# Exploring a minibinder interface on a RelE/ParE family toxin

The target is a type II toxin-antitoxin system RelE/ParE family toxin from Alphaproteobacteria: MRWEISRQASDDIDDIIRYTDTNLAADQTRDYVGGLFRSFDLLADNPEMGRVWAPERRCYIYRSHYVFYRIMTNYVVVSDIRNTRQALPEAWQTLR

The starting design is a 74-residue minibinder: DDDDDDDEEESARRNRFKYKLYSILRLIENSKDPEGVIEEIKSVIEEFEKQDEDFKNSPMGKFLYALLNLLEKQ

Modelled complex:
């Protein structure tokens, strides 16, 4: 199964790259971003592994980020990616 | 988000960029041929700069150039 990213998720990945480029060495950014993409592969191969957040919205935790996605017929769509330090009332309610 | 409003061509380009970045990261991790990896990164940068002359200032552009610098110092 494949993954796709929404426009919001693409912007979120760019923000992650920008932040890590500013605060980490290039090899650390490479490792973090590489692992993020491997998480998308994992979700595409195991679409139900993320916790249900709402209808058509699941959440998987990769290091310092929540990866939100939805399951389509033959692929998953990563919809947005949020830092775990942010308060997420809906996620907090379902993930506790 | 607004993926219902996405231009199909823009969505395909967006995903292609991120898949290309991912393929480069895997190549760096798995390849024993640093010169070949460097050539691949340069080729991808040239492709994207043809579409956007300001690509080098984008987060992806800056990241790709930093990876080149990392590999060329070896």
């Amino acid at each position: 199964m494949r993954w796709e990213i929404s426009r919001q998720a693409s912007d979120d990945i760019d923000d992650i790259i920008r932040y890590t480029d500013t605060n980490l060495a290039a090899d650390q950014t490479r490792d973090y971003v590489g692992g993020l993409f491997r998480s998308f592969d994992l979700l595409a191969d195991n679409p139900e592994m993320g916790r249900v957040w709402a209808p058509e919205r699941r959440c998987y935790i990769y290091r310092s980020h929540y990866v939100f996605y939805r399951i389509m017929t033959n692929y998953v769509v990563v919809s947005d990616i949020r830092n775990t330090r942010q308060a997420l009332p809906e996620a907090w309610q379902t993930l506790r | 988000d607004d993926d219902d409003d996405d231009d199909e061509e823009e969505s395909a380009r967006r995903n292609r960029f991120k898949y290309k970045l991912y393929s480069i990261l895997r190549l760096i991790e798995n390849s024993k041929d640093p010169e070949g990896v460097i050539e691949e990164i340069k080729s991808v940068i040239e492709e994207f700069e043809k579409q956007d002359e300001d690509f080098k200032n984008s987060p992806m552009g800056k990241f790709l150039y930093a990876l080149l610098n990392l590999l060329e110092k070896q």

The site spans a target strand (Trp3 to Ile5) and two helical stretches, one including Ser10, Asp14 and Ile17, the other Arg30, Val33, Phe37 and Asp41. The binder meets it with its first and third helices. All structures and outcomes here come from computation, not experiment.

Each round makes substitutions in the reference, the best binder so far. Residues belong to the binder unless marked as the target's.

## Round 1

The p.Lys18Ile/p.Leu25Arg/p.Lys62Arg variant's predicted affinity drops sharply. No reliable pose emerges, so only the old contacts offer clues. Lys18 bonds to the target's Ser10 and Asp14, which isoleucine cannot do, while Arg25 puts a charge where leucine meets the target's Val33 and Phe37. Lys62 is peripheral.

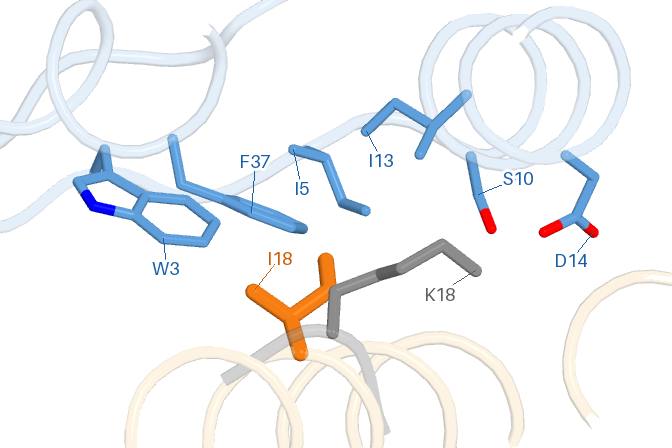
The p.Lys18Ile variant overlaid on the earlier pose near target Ser10, Asp14 and Phe37, with the old side chain gray, the new orange and target residues blue. Each close-up shows one of several predicted models, with close polar atoms joined by dashes; the description keeps to bonds found in a majority of the models.

## Round 2

Given p.Tyr22Gly/p.Lys62Asn/p.Leu70His, the variant is expected to fall far short of the reference. Its placement is uncertain. Glycine removes a ring that lies against the target's Phe37 and hydrogen-bonds to its Asp41, and may also loosen the first helix. Leu70's contact with target Asp27 is at stake too.

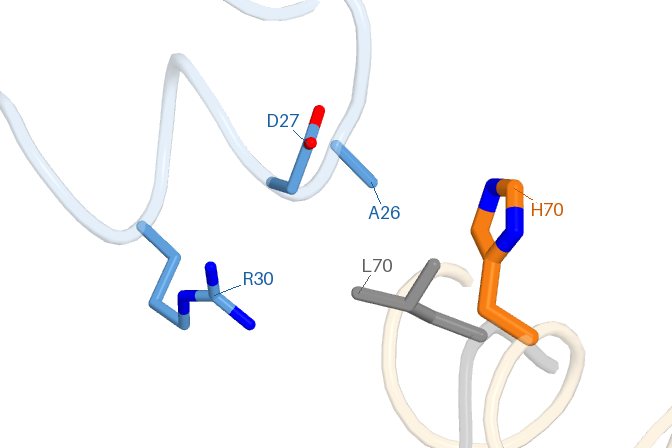
The p.Leu70His variant overlaid on the earlier pose near target Ala26, Asp27 and Arg30.

## Round 3

In the model, p.Asp2Asn/p.Tyr22Phe/p.Leu67Met weakens binding. Phe22 keeps tyrosine's packing but lacks the hydroxyl that bonds to target Asp41, a plausible cost. Met67 adds contact with target Ala26, and position 2 stays off the interface.

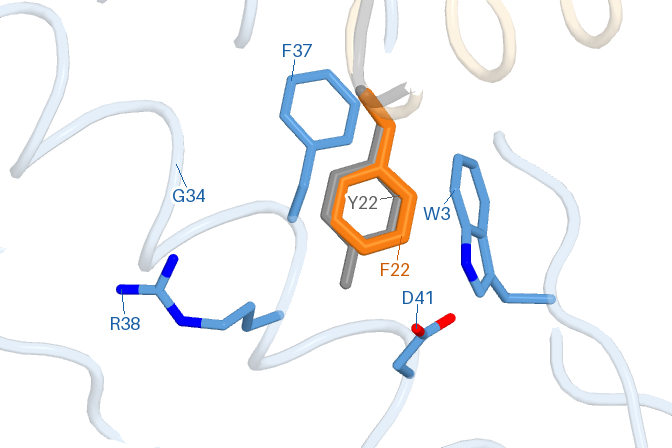
The p.Tyr22Phe substitution beside target Phe37, Arg38 and Asp41.

## Round 4

Against the reference, p.Asp1Glu/p.Leu21Asp/p.Ile28Val is predicted to lose heavily, with no dependable pose. Asp1 and Ile28 contribute little contact, so suspicion falls on replacing Leu21: a carboxylate is a poor partner for the target's Phe37 ring.

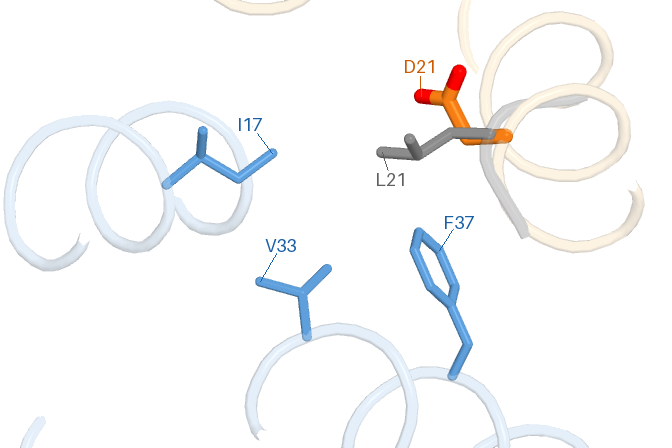
The p.Leu21Asp variant overlaid on the earlier pose near target Ile17, Val33 and Phe37.

## Round 5

The predicted effect of p.Arg14Gln/p.Tyr19Val/p.Tyr22Glu is much weaker binding. The complex cannot be modelled with confidence. In the reference, Arg14 and Tyr19 hydrogen-bond to backbone along the target's opening residues, and Glu22 would bring negative charge toward target Asp41. Any of these changes could contribute.

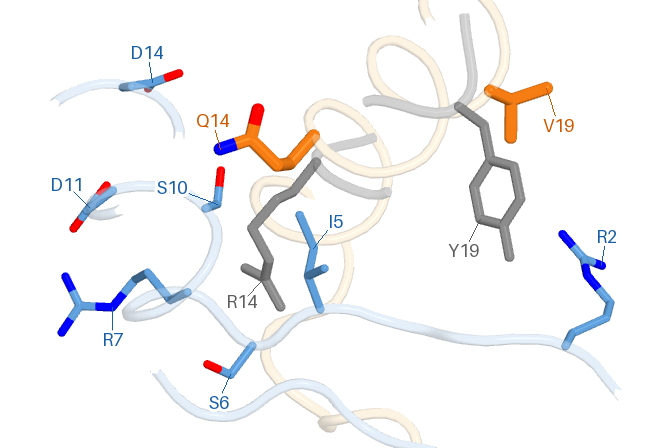
The p.Arg14Gln/p.Tyr19Val substitutions overlaid on the earlier pose near target Arg2, Ile5, Ser6 and Arg7.

## Round 6

For p.Asn15Leu/p.Leu25Gln/p.Phe63Pro, the prediction is greatly reduced binding, without a trustworthy pose. Leucine cannot reproduce Asn15's hydrogen bond to the backbone of target Ile5, and glutamine makes position 25 polar. Proline may distort the third helix while removing Phe63's contact with target Ile17 and Val33.

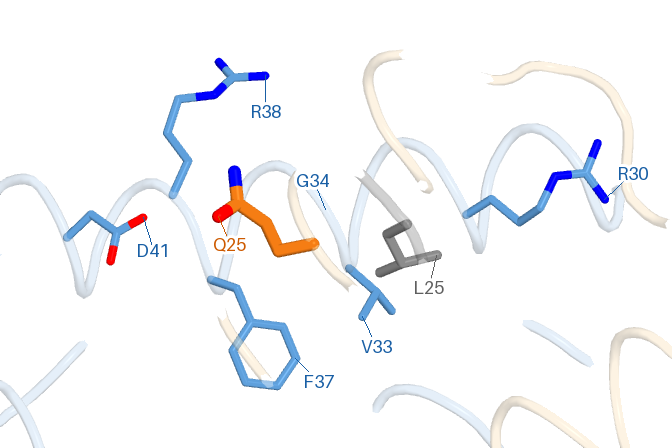
The p.Leu25Gln substitution with target Arg30, Val33 and Phe37.

## Round 7

The p.Asp2Trp/p.Pro59Ser/p.Ala66Val variant's computed affinity is roughly maintained. Ser59 keeps proline's packing against target Asp14 and Ile17, adding hydrogen bonds to the target's Asp14 backbone and Arg18. Val66 rests against target Ala26, and Trp2 finds no lasting partner. The extra contacts bring no clear gain, so the reference stays.

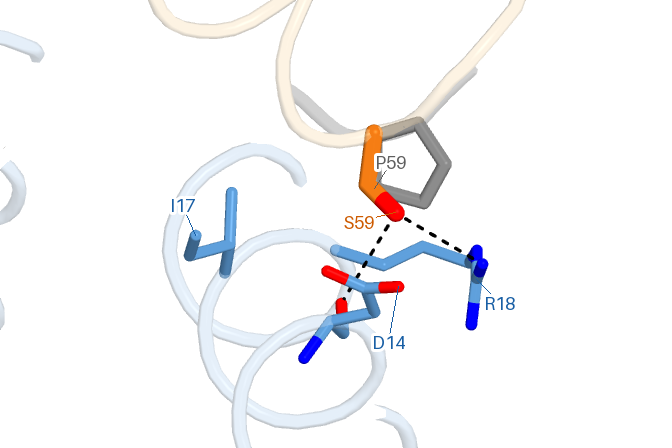
The p.Pro59Ser substitution beside target Asp14, Ile17 and Arg18.

## Round 8

With p.Glu29Arg/p.Phe63Met/p.Leu67Gln, the variant is expected to about equal the reference, which is retained. Flexible, hydrophobic Met63 covers the same target patch as phenylalanine, and Gln67 bonds to the backbone of target Ala26. Arg29 turns a salt bridge with target Arg38 into a like-charge encounter, so that bridge is either dispensable or compensated for.

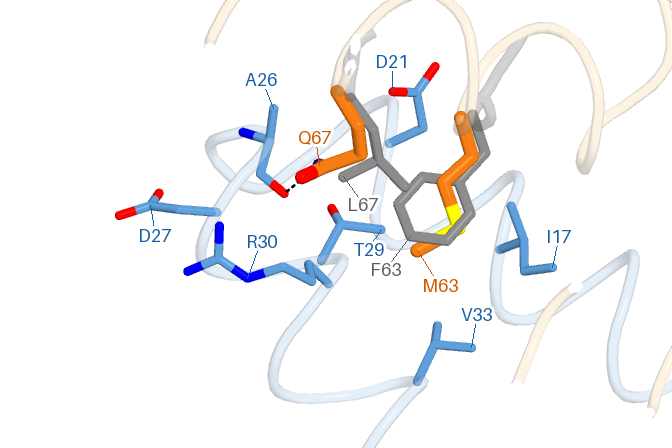
The p.Phe63Met/p.Leu67Gln substitutions near target Ile17, Ala26, Arg30 and Val33.

## Round 9

As modelled, p.Asn15Gln/p.Tyr19Leu/p.Ala66Asp has little effect on binding and is not kept. Gln15 preserves the amide's bond to target Ile5. Leu19 still touches target Trp3 but gives up the backbone hydrogen bond, which appears nonessential here. Asp66 sits near the like-charged target Asp21 without an evident net penalty.

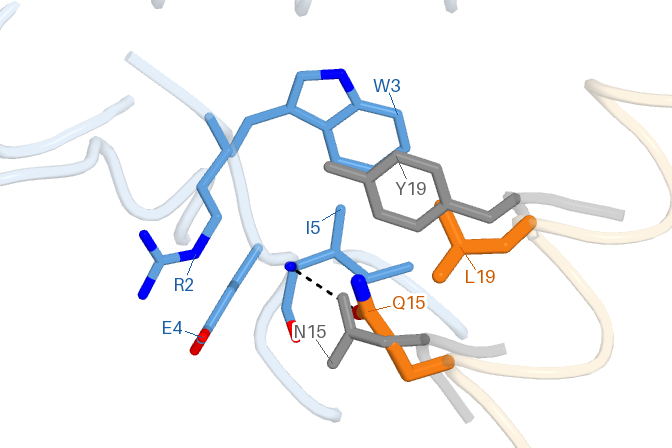
The p.Asn15Gln/p.Tyr19Leu substitutions along target Trp3, Glu4 and Ile5.

## Round 10

Next to the reference, p.Asp2Glu/p.Tyr19Leu/p.Leu70Pro loses on predicted binding. Leu19 behaves as in round 9, and Glu2 is away from the target, leaving Pro70 the main suspect. It drops the contact with target Asp27 and may disturb the third helix, where Pro59 also loses touch with target Ile17.

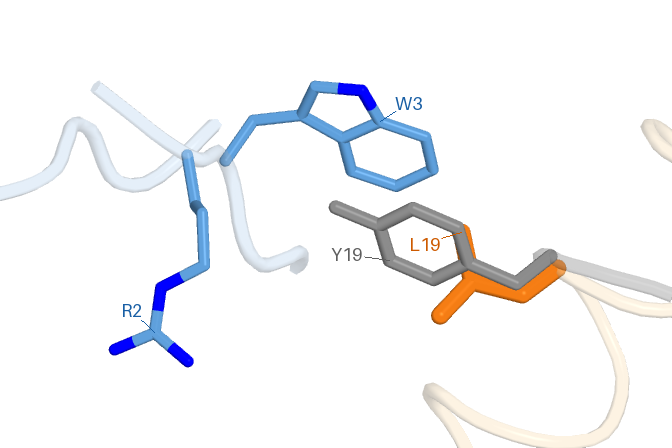
The p.Tyr19Leu substitution beside target Arg2 and Trp3.

## Round 11

With p.Asn15Glu/p.Tyr19Phe/p.Phe63Leu, binding is expected to get far weaker. No convincing pose is found. Glu15 lacks the hydrogen-bond donor shared by asparagine and glutamine, and would lie near target Glu4. Phe19 loses a hydroxyl and Leu63 may fit less well than methionine, but the effects cannot be separated.

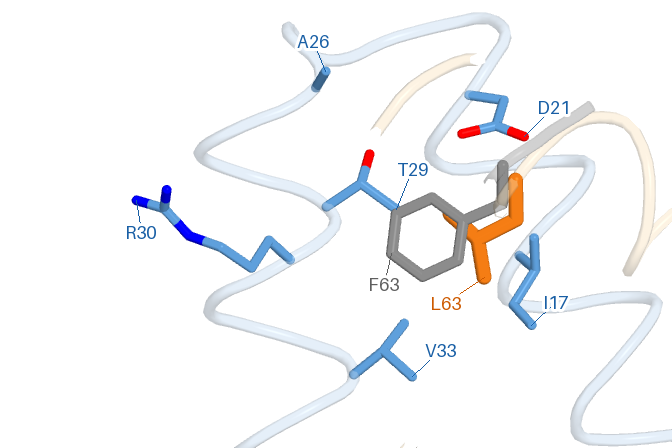
The p.Phe63Leu variant overlaid on the earlier pose near target Ile17, Thr29 and Val33.

## Round 12

The call on p.Lys18Ala/p.Leu25Ile/p.Glu29Asp is enhanced predicted binding. Ala18 gives up lysine's bonds to target Ser10 and Asp14 and nestles against target Trp3 and Ile5. Ile25 keeps leucine's contacts and adds target Gly34, while Asp29 pairs with target Arg30 instead of Arg38.

Ile28 now reaches target Arg30, and Met60 reaches target Ile13 and Asp14. The smaller residue at 18 may allow closer seating, though no substitution is tested alone. All three carry forward in the new reference.

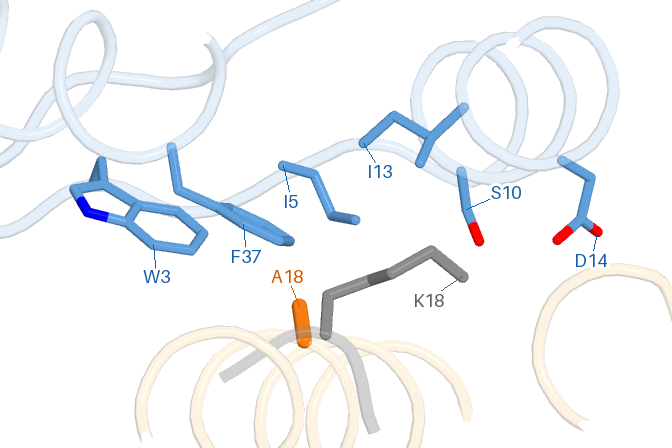
The p.Lys18Ala substitution among target Trp3, Ile5, Ser10 and Asp14.

## Round 13

The p.Tyr19Glu/p.Ile25Phe/p.Glu40Phe variant's modelled affinity falls steeply. Glu19 only grazes target Trp3, and Phe40 is off the interface. Phe25 touches the same residues as isoleucine, but its bulk may shift the binder: Asp29 loses its salt bridge, and Met60 trades target Ile13 and Asp14 for Ile17.

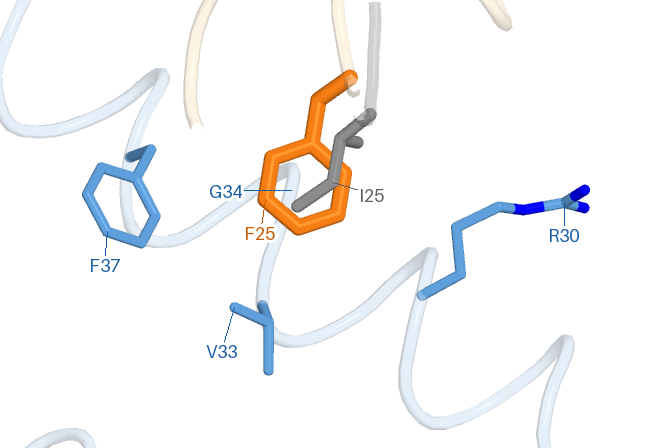
The p.Ile25Phe substitution against target Arg30, Val33, Gly34 and Phe37.

## Round 14

Given p.Glu10Thr/p.Ile25Val/p.Leu70Asn, the variant is expected to fall short of the reference. Val25 retains only target Arg30, suggesting it is too short to reach the target's Val33, Gly34 and Phe37. Asn70 also loses target Asp27, while Thr10 gives up just a marginal contact.

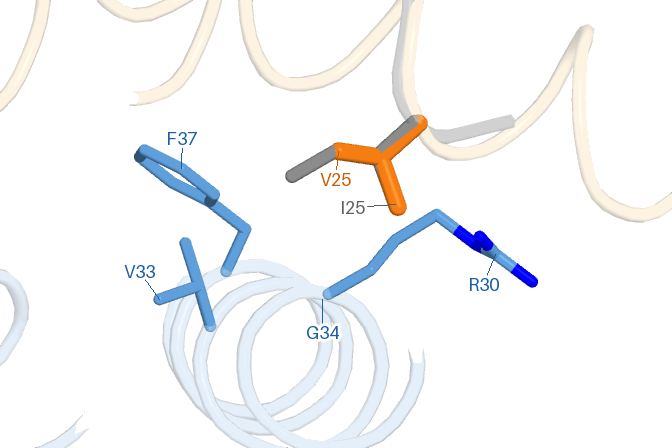
The p.Ile25Val substitution facing target Arg30, Val33, Gly34 and Phe37.

## Round 15

By prediction, p.Arg14Ile/p.Leu21Lys/p.Pro59Thr greatly weakens binding. Ile14 cannot make arginine's hydrogen bonds to the backbone of target Ile5 and Ser6, a likely cost. Thr59 loses target Arg18, and Met60's contacts disappear. Lys21 stays against target Phe37 and gains a salt bridge to target Asp14, which does not rescue the set.

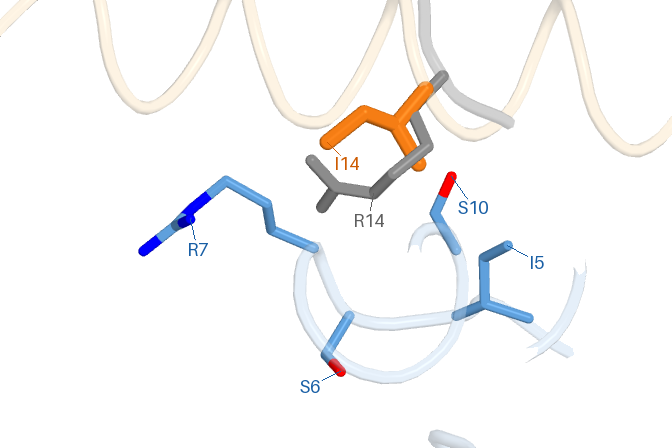
The p.Arg14Ile substitution near target Ile5, Ser6, Arg7 and Ser10.

## Round 16

Against the reference, p.Arg14Leu/p.Arg26Ile/p.Phe63His is predicted to lose by a wide margin. Leu14 also forfeits the backbone bonds, and Ile26 removes a positive charge near target Asp41. His63 gains a hydrogen bond to target Asp21, but sets a polar ring against target Ile17.

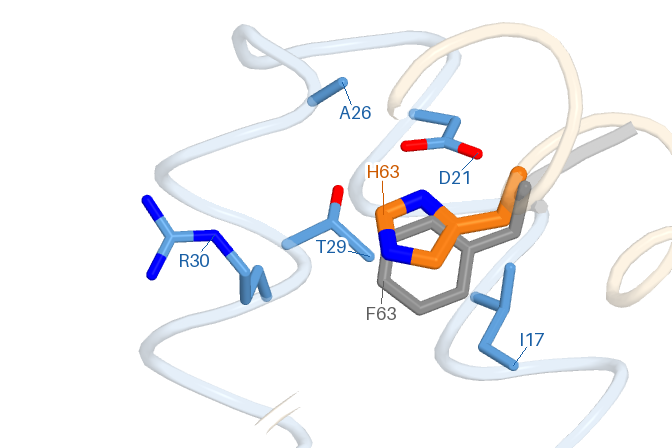
The p.Phe63His substitution among target Ile17, Asp21, Thr29 and Arg30.

## Round 17

The expected effect of p.Tyr22Phe/p.Asp29Gln/p.Leu67Tyr is weaker binding. As in round 3, Phe22 loses the bond to target Asp41. Gln29 exchanges the salt bridge for a hydrogen bond to target Asp31. Tyr67 bonds to target Arg30, but Met60 and Phe63 both shed contacts, perhaps because the larger ring nudges their helix.

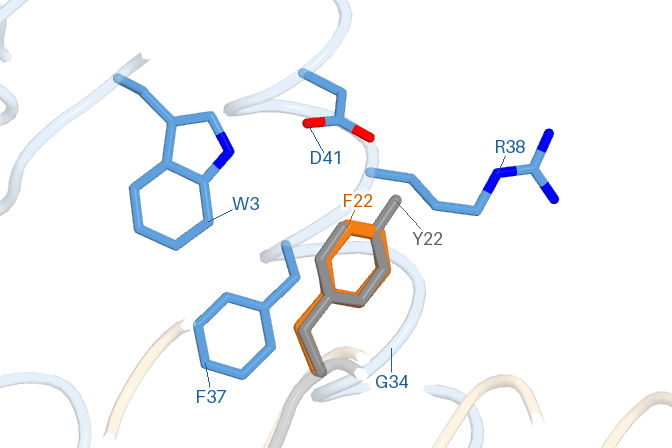
The p.Tyr22Phe substitution near target Trp3, Phe37 and Asp41.

## Round 18

For p.Asp1Asn/p.Tyr22Arg/p.Met60Lys, the computed verdict is enhanced binding. Arg22 replaces tyrosine's hydrogen bond to target Asp41 with a salt bridge, while lying against target Trp3 and Phe37. Lys60 trades methionine's contact with target Ile13 for bonds to target Ser10 and Asp14, the partners Lys18 once had. Asn1 makes no steady contact. Both new positive charges plausibly help, and all three substitutions are kept.

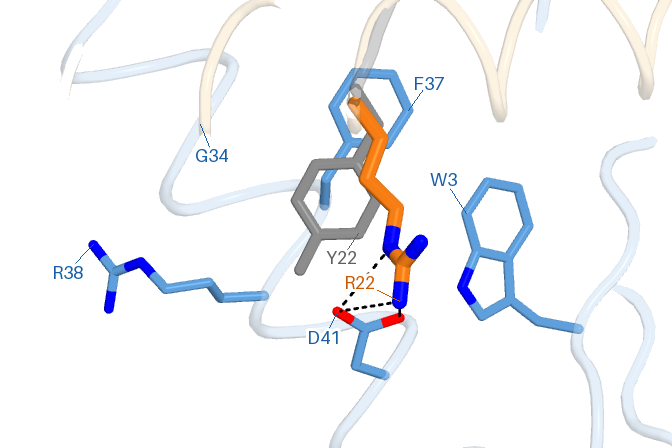
The p.Tyr22Arg substitution beside target Trp3, Phe37 and Asp41.

## What this target wants

The best design overall combines rounds 12 and 18, with a confidently modelled interface and better predicted binding than the start: NDDDDDDEEESARRNRFAYKLRSIIRLIDNSKDPEGVIEEIKSVIEEFEKQDEDFKNSPKGKFLYALLNLLEKQ

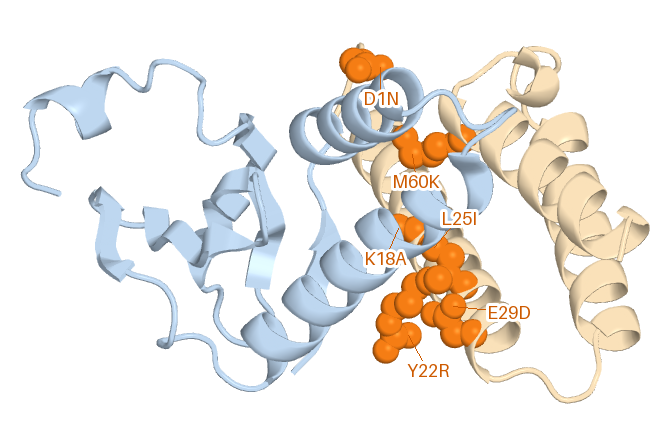
The final complex, with the target pale blue, the binder pale orange and side chains that differ from the start as orange spheres.

Because substitutions come in groups, these preferences are inferences. Along the target's strand, the predictions favor Arg14 and an amide at 15 for backbone hydrogen bonds, with a small Ala18 and tyrosine or leucine at 19 against target Trp3.

Around target Phe37, they favor hydrophobic Leu21 and a medium-sized Ile25. Near target Ile17, phenylalanine or methionine suits position 63, and proline or serine suits 59. The favored charges complement the target: Arg22 and Arg26 for its Asp41, Lys60 for its Asp14, and Asp29 for its Arg30, which Ile28 and Leu67 also touch.

The predictions argue against replacing Arg14, removing the hydrogen-bond donor at 15 or 22, putting charged or polar residues at 21 or 25, making 25 much larger or smaller, and introducing proline at 63 or 70.